# Binding the strand edges of a phosphopantetheinyl transferase

An exposed β-strand poses a double chemical problem. Its backbone needs hydrogen-bond partners in the proper register, while its nonpolar side chains need a cover of matching shape. This site, on a 4'-phosphopantetheinyl transferase family protein from Streptomyces roseolus, consists mostly of strands, and a 67-residue minibinder has to meet both needs. All structures and outcomes here are computed predictions, and none comes from an assay.

Target sequence: MPIDRTCHHCGADHGRPRWDTEAPLDYSVAHTARWILIAVVAEGLVGVDMEELPGPPPSPRLEAKSLTAPERALLADIPPADRPAAFLRLWTRKEAATKLTGHGLATPFAGLDTTTPLLTHPRVPAPLHLRDLPLPAPRHLAALATTHPATRLTTSRLDVLLRPDGTRGTEAAGGA

Starting binder: MSKLRFALVRDSVDPDADIIIFIIENHERLRIYPDDDTGNIYIYEGDRLYVQTRAEFRELLREVLAA

This is the structural model for those sequences.
């Protein structure tokens, strides 16, 4: 039963961990009332968004301002009862892409076609890779956009601990 | 700055991942609001407010990733 473990132990300095302290690091944060997502990449840029169902139904004016023609066609083929959730899914993808490019450089949503996993963005020289993220929480939608193709994505639970530094309490009142 | 620290609760970080998704269940006593216009992260604990710049928050994440 030989296992090729020794190939992983060649001892060369080649293949340093991707997440060392000197690697570039981009991140994006999304939240709902109960959940916070933080997406982190070692290479390239990332955007993430998360929305809670049921969202408010979109007005026809909002749909016209936000959706591409392919996206409107996709919604028209869905039963009316399911359209608000489908709209929110498209919206969540657009928000993820917009967060990746930054808010001062946002493209109007009607110019961002999210019906396919590759999205062309005028501010980014290469297509963005879009993914819907499965979450352990019911009634939540999440989407991810990256500039680098993602081949390995993992999810980790993280607890936030607010700890005193051992000195007198530090208040945020003067620092905001 | 206040000593905010992240702790992993059930999973370890995969050092070979291309993308890591951290998930935090936000209980009512702790709220984290990113401000996408400034890049600042506003963290509320009860009546306390902690403001992290984008760079400061990145360093908190590096601490988790280095663990």

In the starting model, the binder's second strand lies between two target strands, pairing with I36 to V40 on one side and R152 to L158 on the other. Its first strand follows target R157 to R163, and its helix covers target L25, Y27 and I38. Each mutant carries one substitution and is compared with the baseline, the best design so far.

## The outer strands and loops

The first mutant changes V to I at position 51, and predicted affinity holds steady. Neither side chain, on the binder's fifth strand, keeps contact with the target, so the extra carbon appears to have no target surface to cover. The starting design remains the baseline.

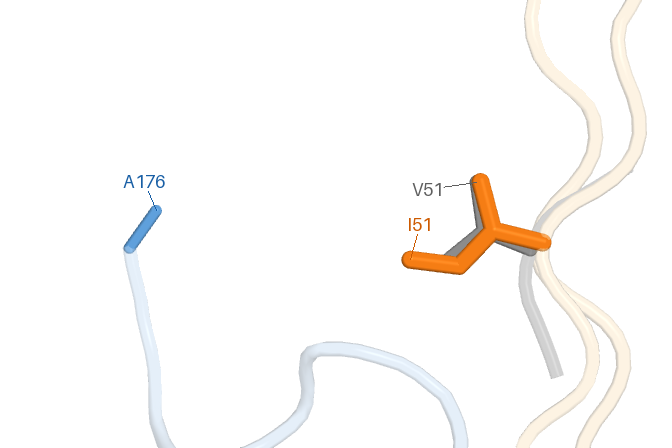
V to I at position 51 is shown with target A176, with the old side chain gray, the new one orange and the target blue. These views use one predicted model apiece and draw its polar contacts as dashes; some don't hold up in repeat predictions, and the text doesn't count them.

With L to W at position 4, predicted affinity is essentially unchanged. The leucine, on the first strand, rests against target L162, and the larger indole also reaches R163 and P164. Binder R5 gains a salt bridge to target D165 and moves its backbone pairing from target L161 to R163, which binder K3 releases. These gains and losses may cancel, and L4 stays.

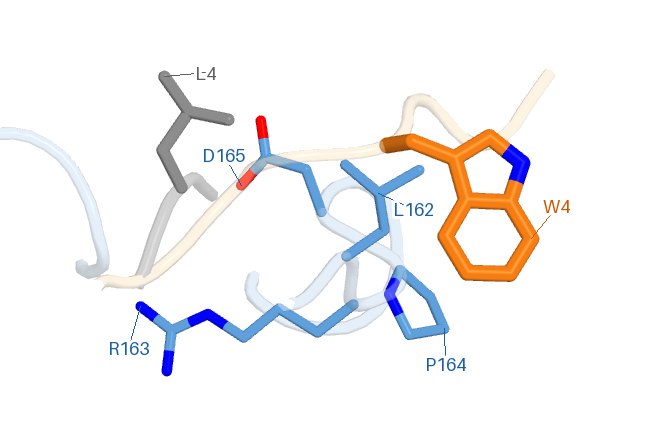
L to W at position 4 is shown with target L162, R163, P164 and D165, with the old binder overlaid on the new pose.

Substituting D to S at position 36 leaves predicted affinity level. The loop aspartate only grazes target K99 and H103, and serine makes no lasting contact. An acid near a lysine can look useful, but this loose pairing seems to contribute little. The substitution is dropped.

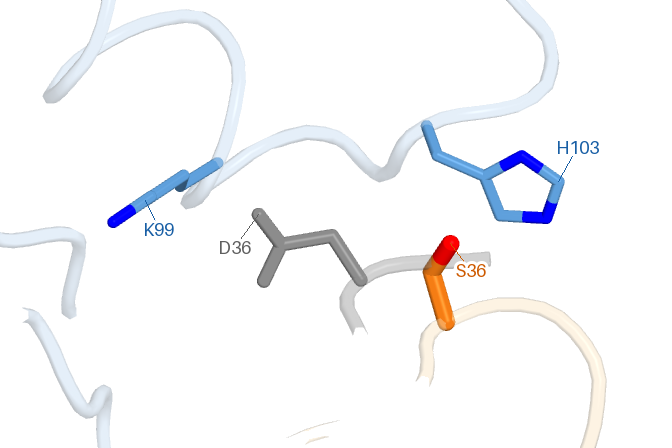
D to S at position 36 is shown with target K99 and H103.

R to M at position 10 also leaves predicted affinity about the same. This first-strand arginine brushes target R157, whereas methionine has no steady partner, and binder I24 loses touch with target V160. Any repulsion between the arginines is probably too weak for its removal to matter, and the baseline stands.

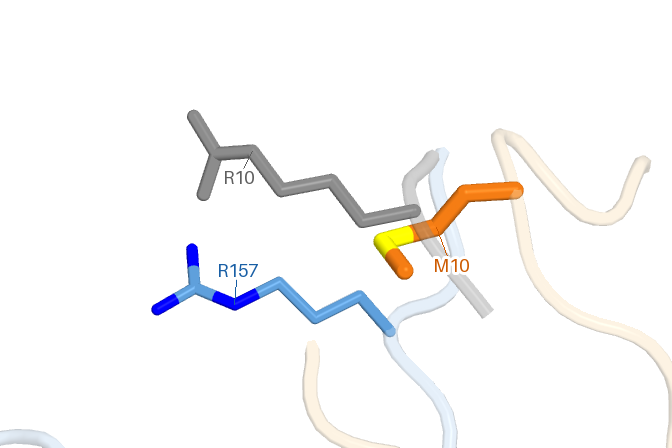
R to M at position 10 is shown with target R157.

For I to F at position 32, predicted affinity neither rises nor falls appreciably. On the third strand, isoleucine touches target I36. Phenylalanine keeps that contact, reaches target H31 and makes a backbone hydrogen bond to it. However, binder Y33 loses the same histidine, so one ring may simply be standing in for another. I32 is retained.

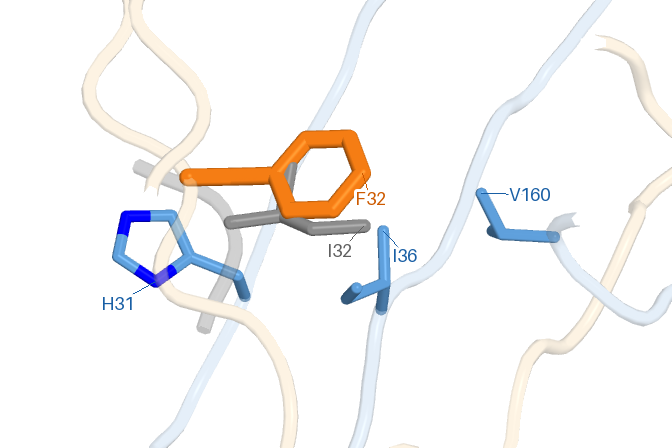
I to F at position 32 is shown with target H31, I36 and V160.

The mutant with D to L at position 14 roughly matches the baseline in predicted affinity. The loop gives up a salt bridge to target R152 and contact with T154, leaving the leucine just within reach of target S156. The first strand's backbone pairing also shifts. The salt bridge appears dispensable, perhaps because water competes for its charges, but removing it brings no advantage and D14 stays.

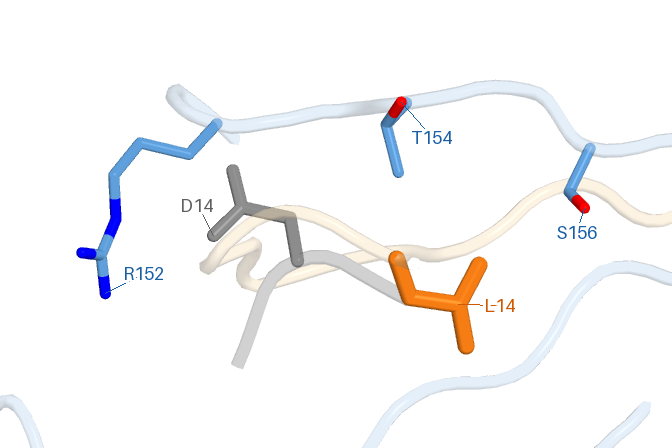
D to L at position 14 is shown with target R152, T154 and S156.

## The helix and the interface margins

With T to I at position 53, predicted affinity falls sharply. The threonine, in the loop just before the helix, lightly touches target Y27. Isoleucine instead meets target I38, and the binder shifts its pose. Some contacts form elsewhere, but binder K3, L4 and R5 lose their hold on target L161 to R163. A plausible reading is that this larger, nonpolar side chain cannot be accommodated without disturbing the wider fit. T53 is kept.

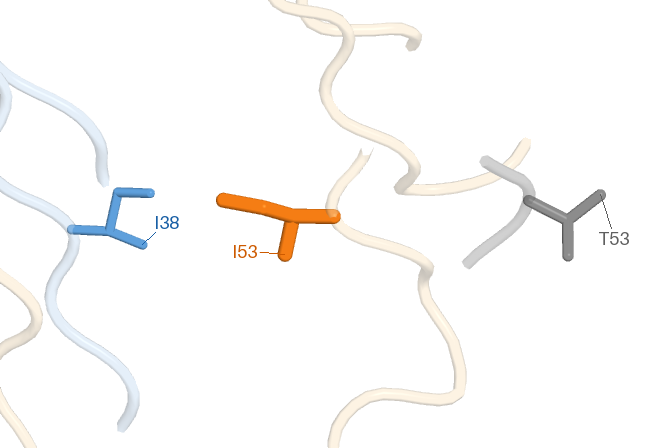
T to I at position 53 is shown with target I38, with the old binder overlaid on the new pose.

Changing K to R at position 3 makes no real difference to predicted affinity. Near the binder's N-terminus, both residues pair with the backbone of target R163, although arginine lacks the lysine's contact with target D165. The charge and the main-chain bond both survive, which probably explains the tolerance. The baseline keeps lysine.

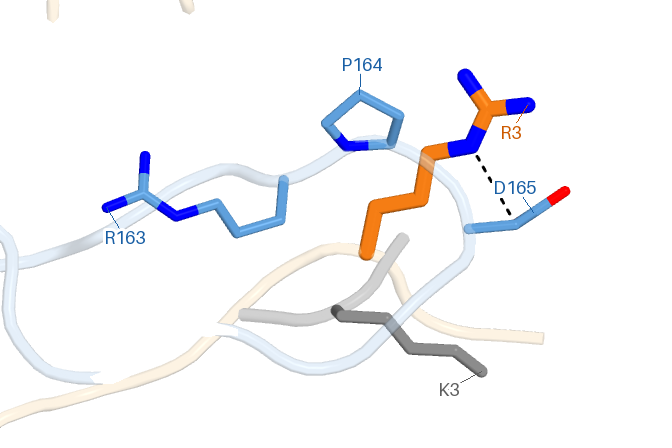
K to R at position 3 is shown with target R163, P164 and D165.

After D to S at position 37, predicted affinity stays flat. Both residues only skim target H103. As at position 36, the loop's negative charge seems to do little for the interface, and the substitution is set aside.

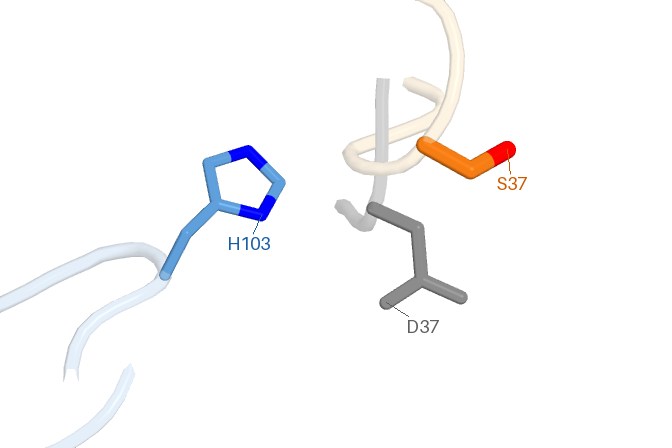
D to S at position 37 is shown with target H103.

L to Y at position 61 makes predicted affinity fall. From the helix, leucine nestles against target Y27 and I38, but tyrosine meets target L25 and V40 instead. Despite some new contacts elsewhere, binder Y33 and P34 come away from the patch at target V29 and H31. The long, rigid phenol probably fits poorly in a space suited to leucine, so L61 remains.

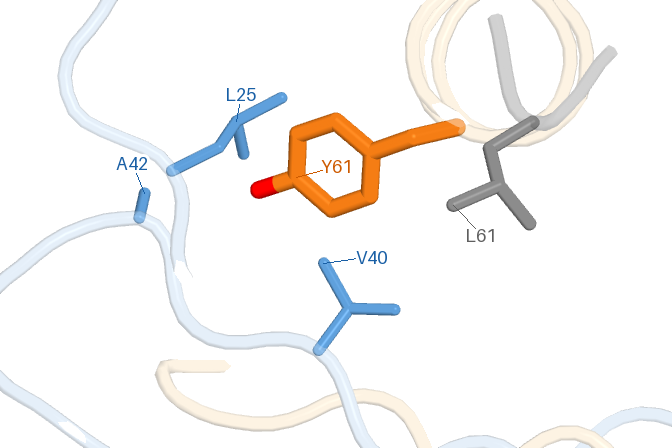
L to Y at position 61 is shown with target L25, V40 and A42, with the old binder overlaid on the new pose.

## Along the target's C-terminal strand

With L to F at position 4, predicted affinity remains comparable to the baseline. Phenylalanine keeps the contact with target L162, adds V160 and makes a backbone hydrogen bond to R163. Binder E63 also forms a salt bridge with that arginine. These additions do not explain the flat result, but as with tryptophan, a larger residue here brings no benefit and is not adopted.

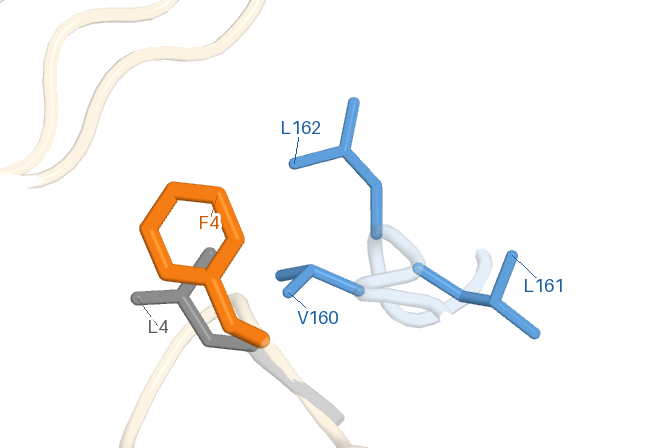
L to F at position 4 is shown with target V160, L161 and L162.

With F to L at position 6, predicted affinity rises. On the first strand, phenylalanine lies against target L158 and V160, whereas leucine meets target L162. Binder I24 also loses contact with target V160. The smaller side chain may let the strands settle together more comfortably, though the contacts alone do not account for the gain. This mutant becomes the baseline, and L6 is carried forward.

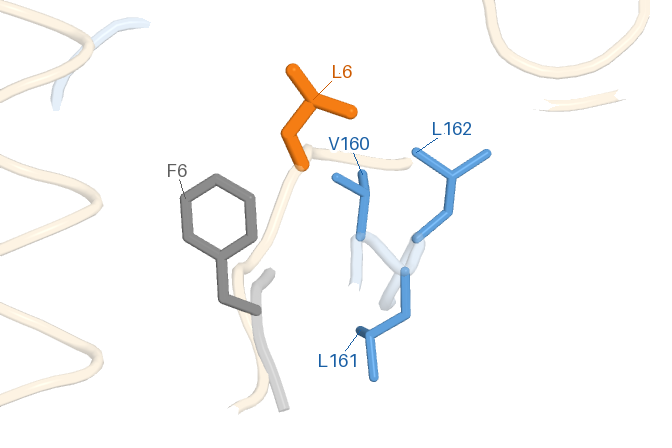
F to L at position 6 is shown with target V160, L161 and L162, with the old binder overlaid on the new pose.

I to V at position 19 leaves predicted affinity close to that of the new baseline. On the central second strand, both residues sit against target V41, L144, A150 and L153 and pair with the backbone of target R152 and T154. Both are β-branched and suit a strand, so the missing carbon apparently costs little. I19 stays.

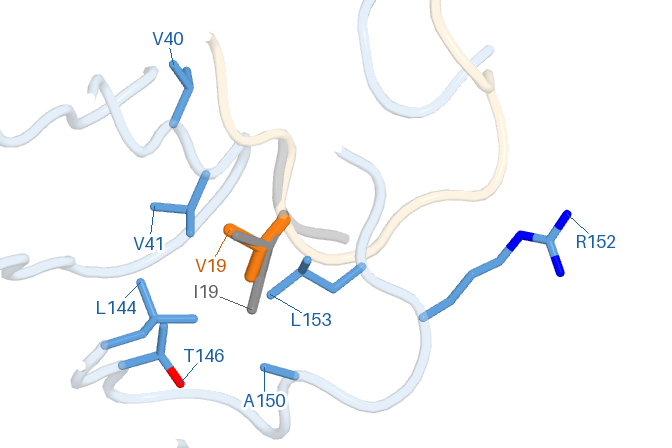
I to V at position 19 is shown among target residues including V41, L144, A150, R152 and L153.

Substituting P to L at position 15 has little effect on predicted affinity. The loop proline makes glancing contact with target R18 and W19. Leucine leans on that tryptophan and forms a backbone hydrogen bond to it. A more flexible loop may offset the closer contact, and the baseline keeps proline.

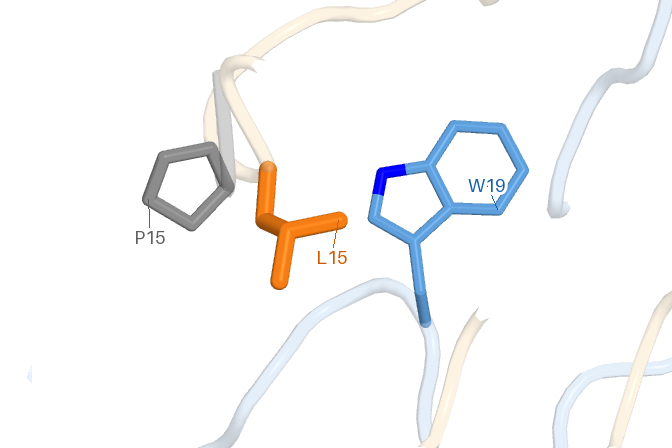
P to L at position 15 is shown with target W19.

For E to K at position 45, predicted affinity rises above the baseline. The glutamate, on the fourth strand, touches only target L162. Lysine extends along target V160, L161 and L162 and hydrogen-bonds to the backbone of V160. Its methylene chain can cover nonpolar surface while its amine donates to a carbonyl, which a carboxylate cannot do. That combination is a likely source of the gain, although the charge reversal may also contribute. K45 joins L6 in the baseline.

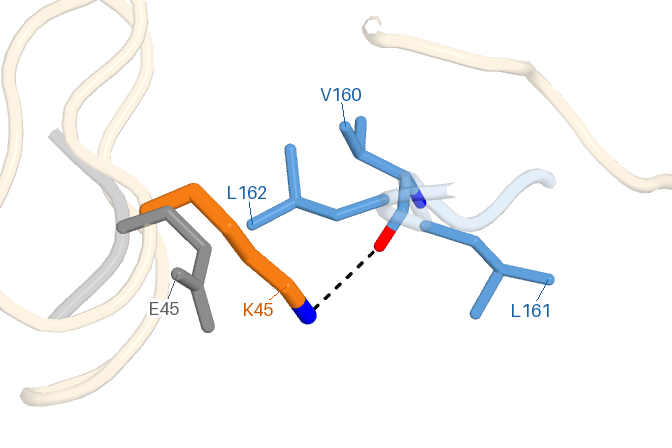
E to K at position 45 is shown with target V160, L161 and L162.

## The entry to the central strand and the helix face

When the substitution is D to F at position 18, predicted affinity falls. Just ahead of the second strand, the aspartate side chain hydrogen-bonds to the backbone of target T151 and R152. Phenylalanine keeps the main-chain pairing with target R152, adds pairing with A42 and reaches P17 and H148, while binder I19 loses target A150. The ring cannot replace the carboxylate's hydrogen bonds, and its new contacts apparently fail to compensate. Binder D18 is retained.

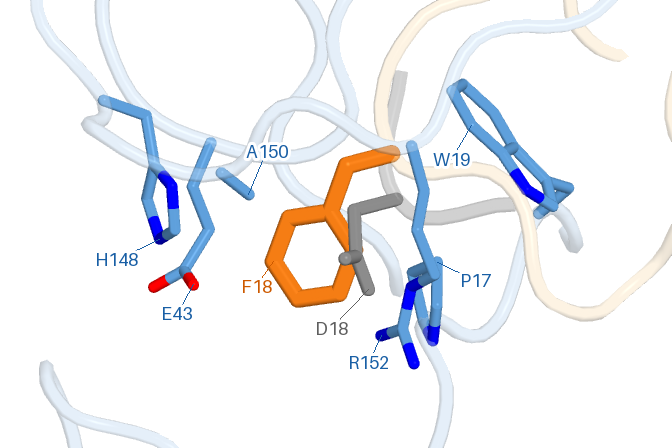
D to F at position 18 is shown with target residues including P17, H148, A150 and R152, with the old binder overlaid on the new pose.

F to M at position 57 brings a steep fall in predicted affinity. The phenylalanine on the helix spans target Y27 and I38, while methionine keeps only Y27. Binder N26 and K45 also lose their hydrogen bonds to the backbone of target T32 and V160, respectively. The broad, rigid ring may both fill this patch and steady the binder in a way that a flexible thioether cannot. F57 stays.

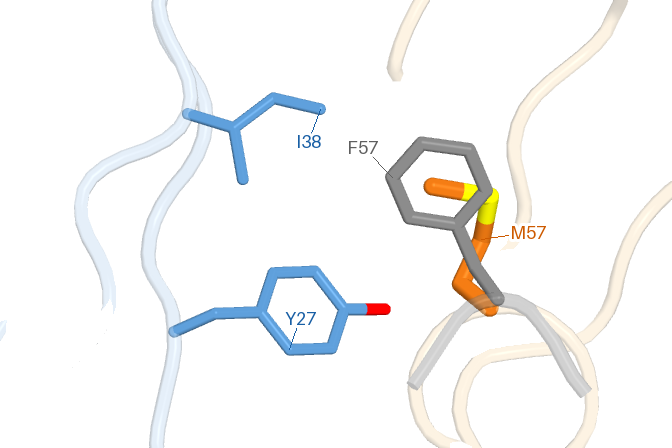
F to M at position 57 is shown with target Y27 and I38.

## The whole interface

The best design combines F to L at position 6 with E to K at position 45. Its predicted affinity is higher than that of the starting binder, and its interface is modelled with confidence.

Final binder: MSKLRLALVRDSVDPDADIIIFIIENHERLRIYPDDDTGNIYIYKGDRLYVQTRAEFRELLREVLAA

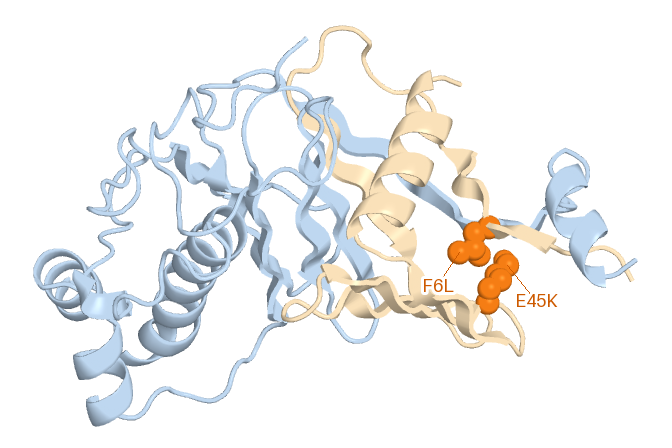
The final complex is shown with the target pale blue, the binder pale orange and the substituted side chains, binder L6 and K45, as orange spheres.

The predictions favor a binder built around a nonpolar central strand, I19 to I24, whose backbone pairs with target strands on both sides. Valine serves about as well as isoleucine at position 19, and the rest of that strand is untested. At its entry, binder D18 supplies a carboxylate for the target's backbone. On the helix, the models prefer an aromatic ring at position 57 and a compact aliphatic side chain at position 61 to cover target Y27 and I38. Near target V160 to L162, they favor a long hydrogen-bond donor at binder position 45. They also prefer leucine to phenylalanine at position 6, although L6 is not among the final model's steady contacts.

The predictions argue against isoleucine at binder position 53, methionine at 57, tyrosine at 61 and phenylalanine at 18. They offer little reward for larger rings at positions 4 and 32, or for removing peripheral charges at 10, 14, 36 and 37. Above all, they discourage gaining nonpolar contact at the expense of the helix's fit or of hydrogen bonds to the target's backbone.